User: The target is the ATP synthase F1 complex delta/epsilon subunit N-terminal domain-containing protein from Candidatus Acetothermia bacterium.

Target sequence: MAGYSLAQMNVRLIGAERQVFSGEATALYAQGTEGWFGILSRHAPAIFALEDAPLRIVTDSGEHVFRVRAGVVHVRRDEVVILADEVSEGA

Starting nanobody, numbered sequentially: QVQLQESGGGLVQPGGSLRLSCAASGDVSSILALGWYRQSPGKQRELVATIFSDGYTYHVYSVKGRFTISRENAKNAWYLQMNSLKPEDTGVYYCHAFLRSGGTSWGQGTQVTVSS

Structure prediction before any mutation:
């Protein structure tokens, strides 16, 4: 087994009033308007609209769960930015 | 810091058009994304459209095909072209900048009223 960790992406979750999360993650899972989706490192450029639902950010130290409303996810290279009107912790 | 000022709202008949403008000043290069939001009476504020610094755009389903978000880099200005307006588009429209620093900035809002 190689001595390298899983590939990382930089995730930022920004609510209407402040940034709520910033860190490296191995995966992001969310409910989009067209169904569940996941984002891993080296995802193709895309924009996803989010449902009012849990969003999961998986890091080396564990999983962070937020609930977002009126959210959008922008993915480009290893940068993932989630913008939302409301963000709260937990499901 | 970034300051935002909206303009272009007004009273318009159904089927009409308006173009909203959002002028930015200050550290404009720090803007990661700019969005237009609206709040109708008795409702929660909702996203309308977003444009990211790399040029990618998103429009919510209810306005797709009727509204277009855009940016004019030379003027540090963003626009929302609103065509085929309906009474349900009535509300206060805000521009909102998401900053690379993690901060945000809101404009003061501009009223759009679609009424006979």
């Amino acid at each position: 087994m190689a001595g390298y960790s899983l590939a990382q992406m930089n995730v930022r979750l920004i609510g209407a009033e402040r940034q709520v999360f910033s860190g490296e993650a191995t995966a992001l899972y969310a409910q989009g308007t067209e169904g569940w989706f996941g984002i891993l490192s080296r995802h193709a450029p895309a924009i996803f609209a989010l449902e009012d639902a849990p969003l999961r950010i998986v890091t080396d130290s564990g999983e962070h769960v937020f609930r977002v409303r009126a959210g959008v996810v922008h993915v480009r290279r290893d940068e993932v930015v989630i913008l939302a009107d409301e963000v709260s912790e937990g499901a | 810091q970034v300051q935002l000022q909206e303009s272009g709202g007004g009273l318009v008949q159904p089927g009409g058009s308006l173009r909203l403008s959002c002028a930015a000043s200050g550290d404009v290069s720090s803007i990661l994304a700019l969005g237009w939001y609206r709040q109708s009476p008795g409702k929660q504020r909702e996203l309308v459209a977003t444009i990211f610094s790399d040029g990618y755009t998103y429009h919510v389903y209810s306005v797709k095909g009727r509204f277009t978000i855009s940016r004019e880099n030379a003027k540090n200005a963003w626009y929302l072209q609103m065509n085929s307006l309906k009474p349900e588009d009535t509300g206060v429209y805000y521009c909102h900048a998401f900053l690379r620093s993690g901060g945000t900035s809101w404009g003061q809002g501009t009223q759009v009223t679609v009424s006979s």

Reply: The structures and binding effects that follow all come from a model, with nothing measured in an assay.

User: What does F98->W in the binder's CDR3 do?

Reply: It is predicted to strengthen binding, and becomes the baseline. F98 lies against the target's I14 and L83. Tryptophan keeps those hydrophobic contacts and hydrogen-bonds to the I14 backbone, probably through the ring NH that phenylalanine lacks.

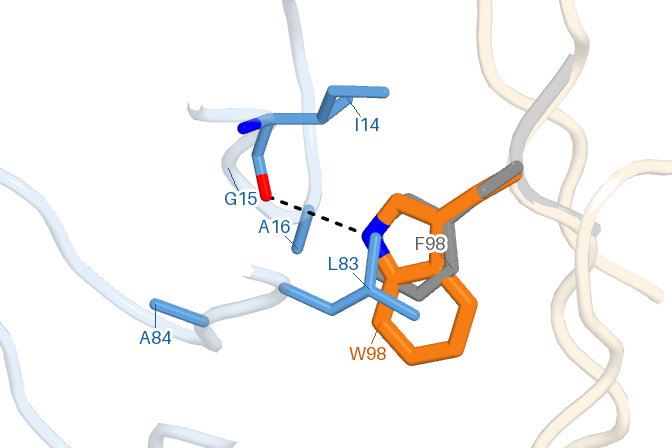
F98->W near I14, G15, A16, L83 and A84, with the old side chain gray, the new one orange and target residues blue. Throughout, dashed lines are the polar contacts of just the one model drawn; some don't hold up in repeat predictions, and the text doesn't count them.

User: And A33->I in CDR1?

Reply: Predicted binding is weaker, so A33 stays. Alanine only grazes the target's L83, while isoleucine reaches both V81 and L83, and the binder's W98 picks up R18. However, the binder's L32 loses V81 and its H96 loses its hold on A16, including a hydrogen bond. The extra bulk may displace useful neighbors.

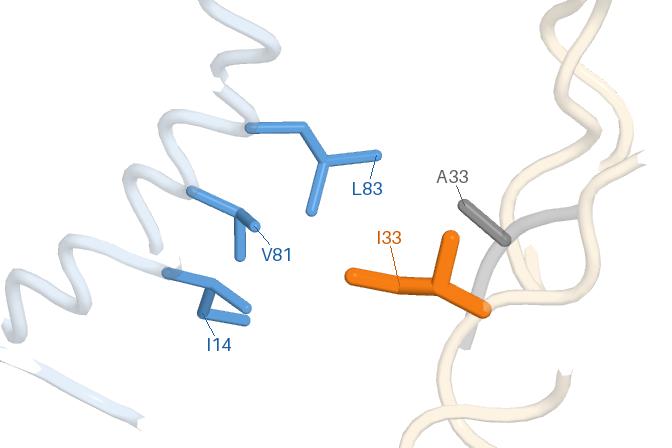
A33->I with target I14, V81 and L83.

User: What about G103->Q in CDR3?

Reply: Predicted binding is essentially unchanged, and the baseline keeps G103. Neither residue makes a lasting contact with the target, which may be why the position tolerates a longer side chain.

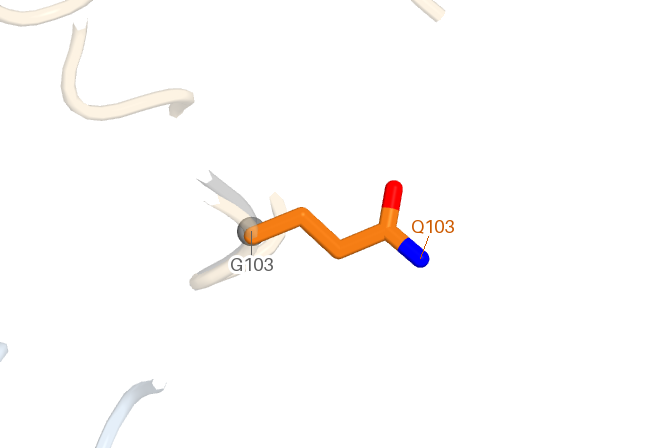
G103->Q, with no target residue near enough to draw.

User: Suppose CDR3 takes W98->F and L99->K together.

Reply: The pair is predicted to weaken binding greatly and is dropped. The nanobody adopts a different pose, in which F98 keeps the target's L83 but loses both the packing and the hydrogen bond at I14. K99 lacks even leucine's faint contact with R12 and I14. Undoing the tryptophan probably costs something, and lysine near R12 could be repelled, but their shares cannot be separated.

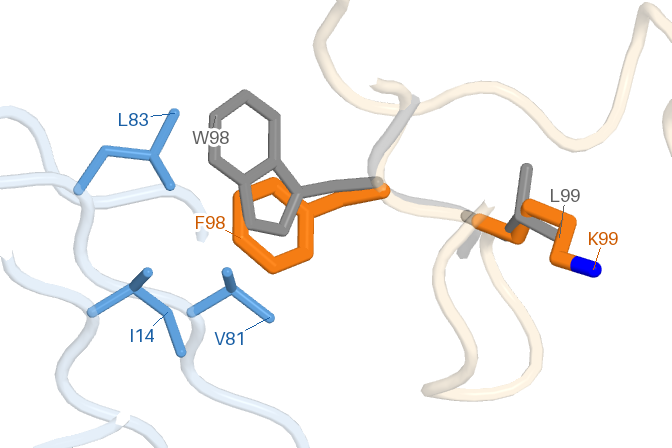
W98->F and L99->K with target I14, V81 and L83, the old binder laid onto the new pose.

User: How do T50->I and Y56->M in CDR2 fare?

Reply: This design is more likely to bind, by the model, and both mutations enter the baseline. T50 only brushes the target's L83 in the previous baseline, whereas I50 sits against V72. M56 retains tyrosine's contacts with I47 and H74 and trades P45 for A46. Nonpolar side chains plausibly suit this largely hydrophobic strand surface, though neither mutation can be credited alone.

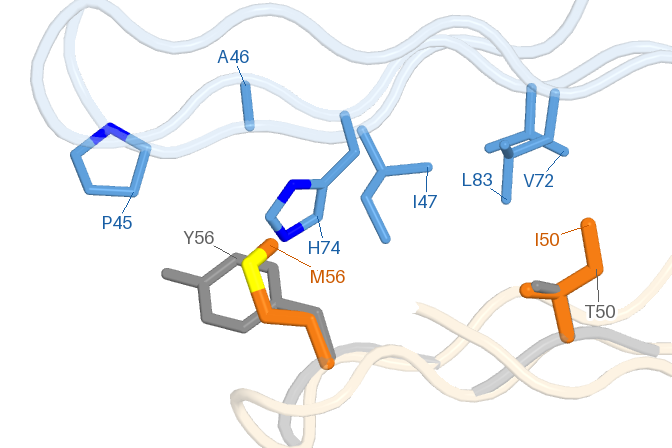
T50->I and Y56->M with target P45, A46, I47, V72, H74 and L83.

User: Next is L32->Q in CDR1 with G102->S in CDR3.

Reply: Together they are predicted to weaken binding, so neither is kept. Q32 still meets the target's V81, but offers a polar amide to a nonpolar partner. G102 forms a backbone-to-backbone hydrogen bond with the target's Q19, which S102 merely rests against. The binder's M56 gains P45, while its W106 loses a hydrogen bond to the A16 backbone. Glycine's flexibility may matter here, although either mutation could be responsible.

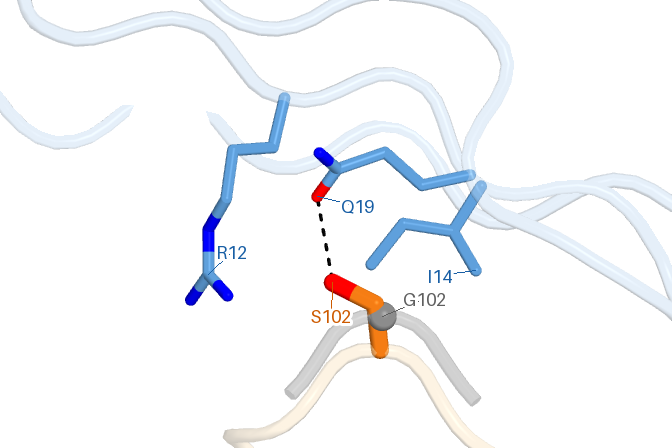
G102->S with target R12, I14 and Q19.

User: What happens with Y58->D in CDR2?

Reply: Predicted binding is much weaker, and Y58 stays. Tyrosine covers the target's I47, A49 and V72, while aspartate makes no steady contact, probably being too short and too polar for that patch. The pose shifts, the binder's L32 leaves V81, and its framework R45 loses a backbone hydrogen bond with R69 and a salt bridge with D85.

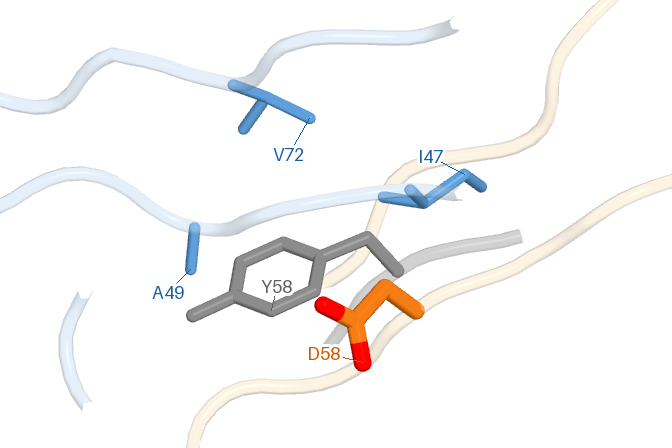
Y58->D with target I47, A49 and V72.

User: And T104->M in CDR3?

Reply: The model makes this design less likely to bind, and it is set aside. T104 touches the target's A16 and hydrogen-bonds to its backbone. Methionine spreads over G15, A16 and E17 but has no hydroxyl to make that bond. In the framework, Y37 also loses the target's D85, and R45 its bond to R69. Broader contact apparently fails to compensate.

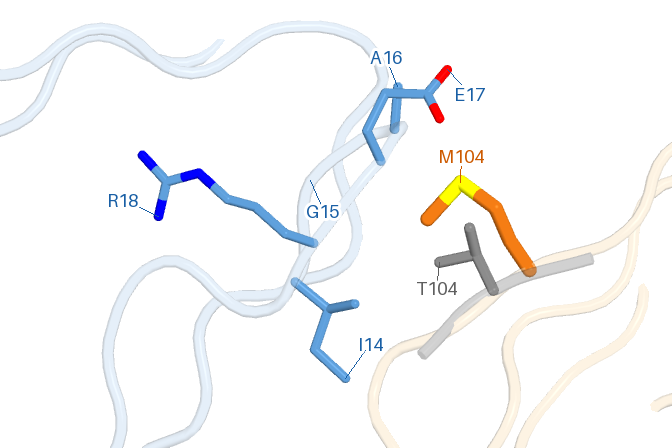
T104->M with target I14, G15, A16, E17 and R18.

User: What about T104->K at the same position?

Reply: It is predicted to weaken binding too, so threonine remains. Lysine touches the target's A16 without the hydrogen bond and forms no salt bridge with nearby E17. The binder's M56 gains P45 and W98 gains A84, but Y37 loses D85, and R45 loses its bonds to R69 and D85. Both replacements suggest that a short hydrogen-bonding side chain fits best.

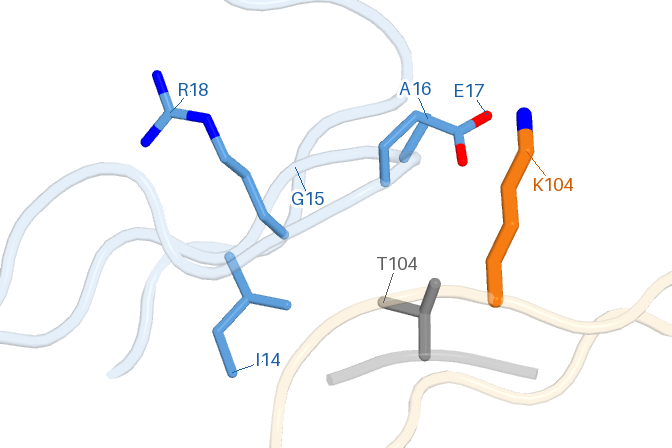
T104->K with target I14, G15, A16, E17 and R18.

User: How about L32->R in CDR1 with F52->W in CDR2?

Reply: This design is far less likely to bind, by the model, and is discarded. R32 gives up the target's V81 and puts a positive charge near R12. W52 keeps H74 and L83 and reaches V81, but loses phenylalanine's contacts with I47 and V72. The pose shifts, and although the binder's M56 gains P45, its Y58 loses V72 and the Y37–D85 contact and R45–R69 bond disappear. Repulsion and the larger ring could each contribute.

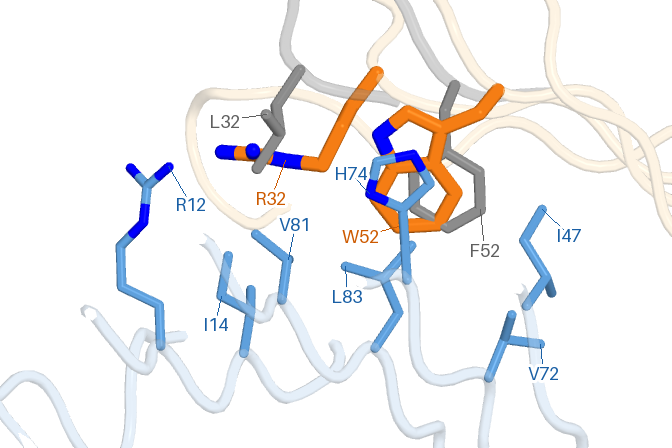
L32->R and F52->W with target R12, I14, I47, V72, H74, V81 and L83.

User: What if Y58->H is combined with G103->Q?

Reply: Predicted binding is stronger, and the baseline takes both. H58 keeps the target's I47 and V72 while releasing A49, and the binder's I50 now reaches L83 as well. Q103 still has no lasting target contact. Since it makes no difference alone in an earlier baseline, histidine is the likelier cause, perhaps because its smaller ring lets CDR2 settle more closely.

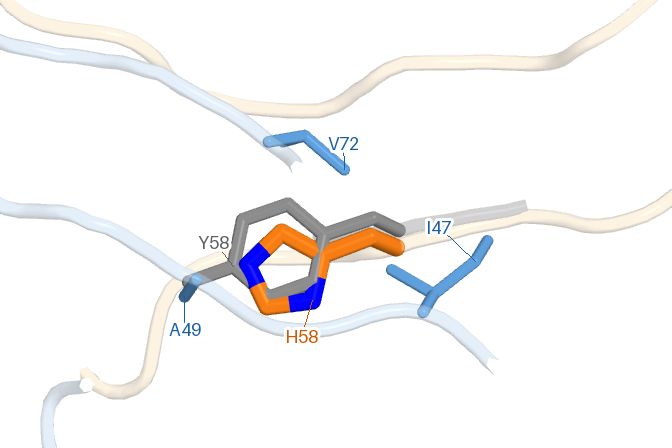
Y58->H with target I47, A49 and V72.

User: And I50->D in CDR2 with S101->A in CDR3?

Reply: They are predicted to weaken binding sharply and are not carried forward. D50 loses the target's V72 and leaves a charge against L83. Position 101 stays marginal, skimming T33 instead of R12. In a shifted pose, the binder's H96 hydrogen-bonds to D85, and its W98 touches V72 and bonds to the A70 backbone. Meanwhile, its L32, Y37 and Q44 lose V81, D85 and R69, respectively. Aspartate on a hydrophobic surface is the main suspect, though it is not tested alone.

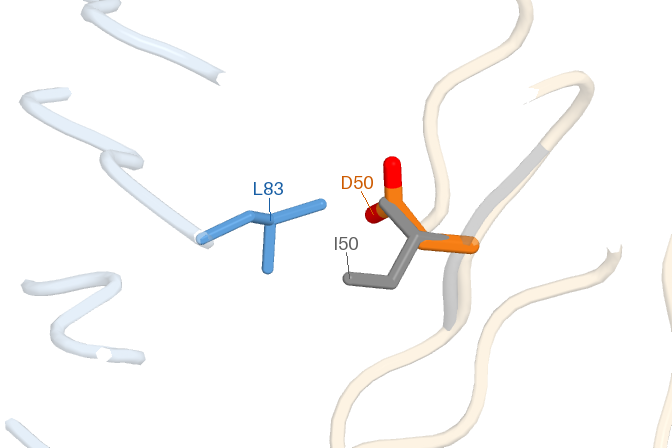
I50->D with target L83, the old binder laid onto the new pose.

User: What comes of F52->L with S101->F?

Reply: Predicted binding is weaker, leaving the baseline as it is. L52 holds the target's H74 and L83 but loses I47 and V72, while F101, like serine, hardly reaches R12. The binder also loses L32's contact with V81, Q44's with R69 and R45's salt bridge with D85. Leucine may be too small to span the patch, but an effect of F101 cannot be excluded.

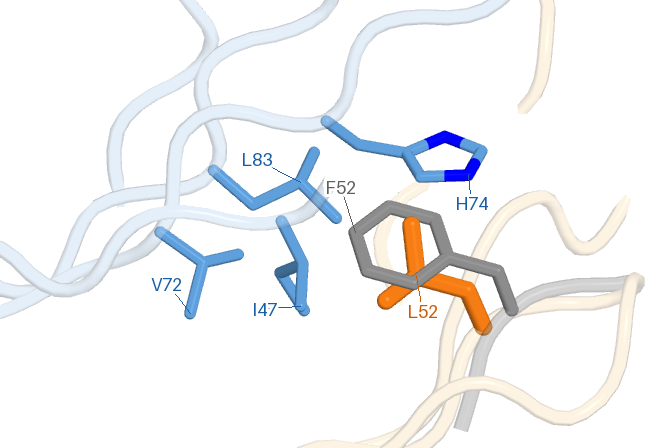
F52->L with target I47, V72, H74 and L83.

User: Consider M56->I and H58->D, both in CDR2.

Reply: By the model, this design is much less likely to bind, and it is dropped. In the baseline, M56 meets the target's A46, I47 and H74, and H58 meets I47 and V72. The variant cannot be placed reliably, so its contacts are unknown. D58 alone is predicted to be very damaging in an earlier baseline and may suffice here, leaving I56's effect open.

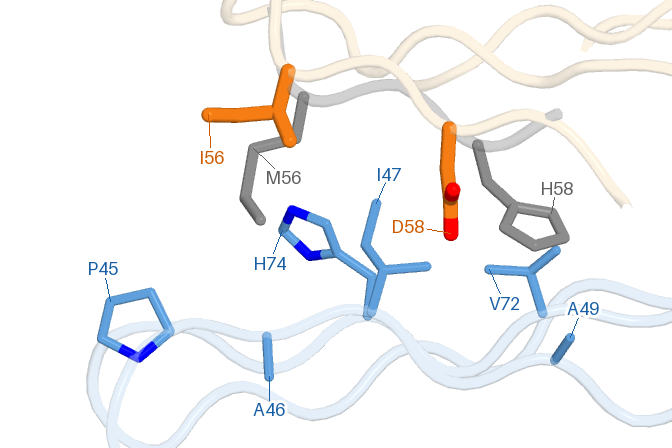
M56->I and H58->D with target P45, A46, I47, A49, V72 and H74, the variant laid onto the earlier pose.

User: What do L32->F and H58->F do?

Reply: They are predicted to weaken binding, so L32 and H58 stay. F32 extends from the target's V81 to I14 and L83, and F58 adds A49 to I47 and V72. Yet the binder's F52 loses V72, and its W98 loses a hydrogen bond to the G15 backbone. The larger rings may crowd those residues, though it is unclear which matters more.

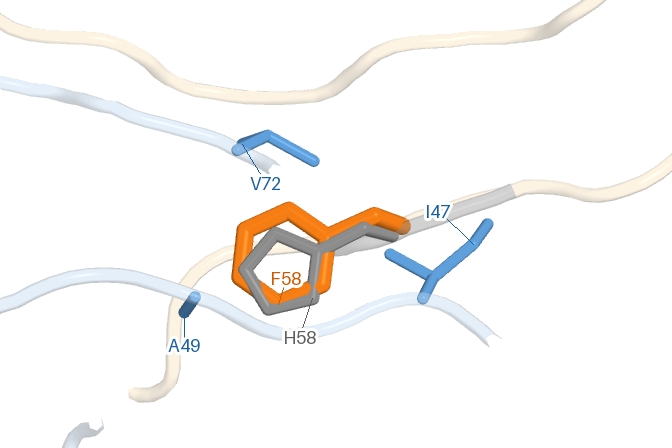
H58->F with target I47, A49 and V72.

User: And F52->Y with H58->S?

Reply: Predicted binding is far weaker, and neither is adopted. The baseline's F52 spans the target's I47, V72, H74 and L83, with H58 sharing I47 and V72. No trustworthy arrangement emerges for the variant, so contacts cannot explain the result. Tyrosine might bury a hydroxyl, and serine might leave the patch uncovered.

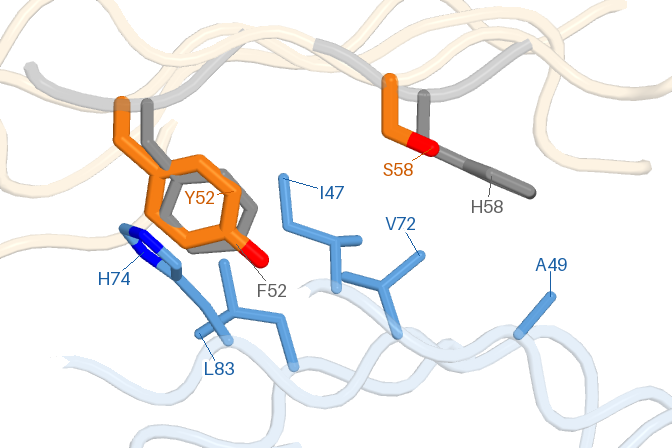
F52->Y and H58->S with target I47, A49, V72, H74 and L83.

User: Which design is best overall, and what does this target want?

Reply: The best carries T50->I, Y56->M, Y58->H, F98->W and G103->Q. Its predicted binding is much stronger than the starting nanobody's, and its interface is modelled with confidence.

Its sequence is: QVQLQESGGGLVQPGGSLRLSCAASGDVSSILALGWYRQSPGKQRELVAIIFSDGMTHHVYSVKGRFTISRENAKNAWYLQMNSLKPEDTGVYYCHAWLRSGQTSWGQGTQVTVSS

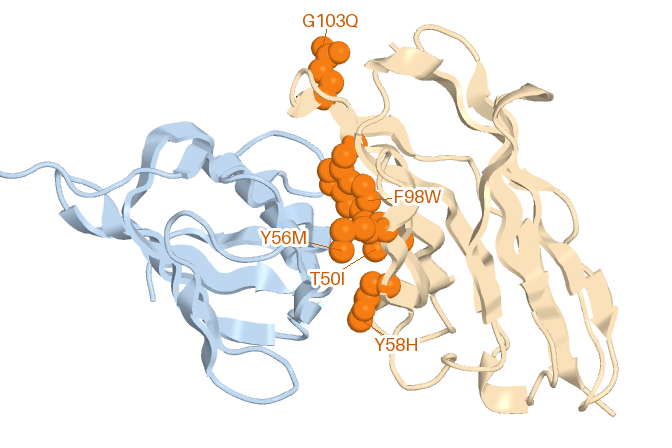
The final complex, with the target pale blue, the binder pale orange and side chains that differ from the start as orange spheres.

The predictions favor closely fitted, mostly nonpolar cover for the target's I47, V72, V81 and L83. The binder supplies it with aliphatic L32 and I50, aromatic F52, flexible M56 and a compact ring at H58, while its D54 hydrogen-bonds to H74 at the edge.

Along the target's R12 to Q19, they favor hydrogen bonds to the backbone. The binder's W98 combines bonds to I14 and G15 with hydrophobic contact, H96 and the short T104 bond to A16, and the backbones of R100 and G102 engage R12 and Q19. The framework contributes through Y37, Q44, R45 and L47 around the target's R69, A70 and D85, including the R45–D85 salt bridge.

The predictions argue against aspartate at binder position 58 and long side chains at 104. Less certainly, because these mutations come in pairs, they disfavor charge at 32 or 50 and replacing F52 or G102. Extra bulk at 33, and possibly 32, is also best avoided, since the contacts it adds come at the expense of existing ones.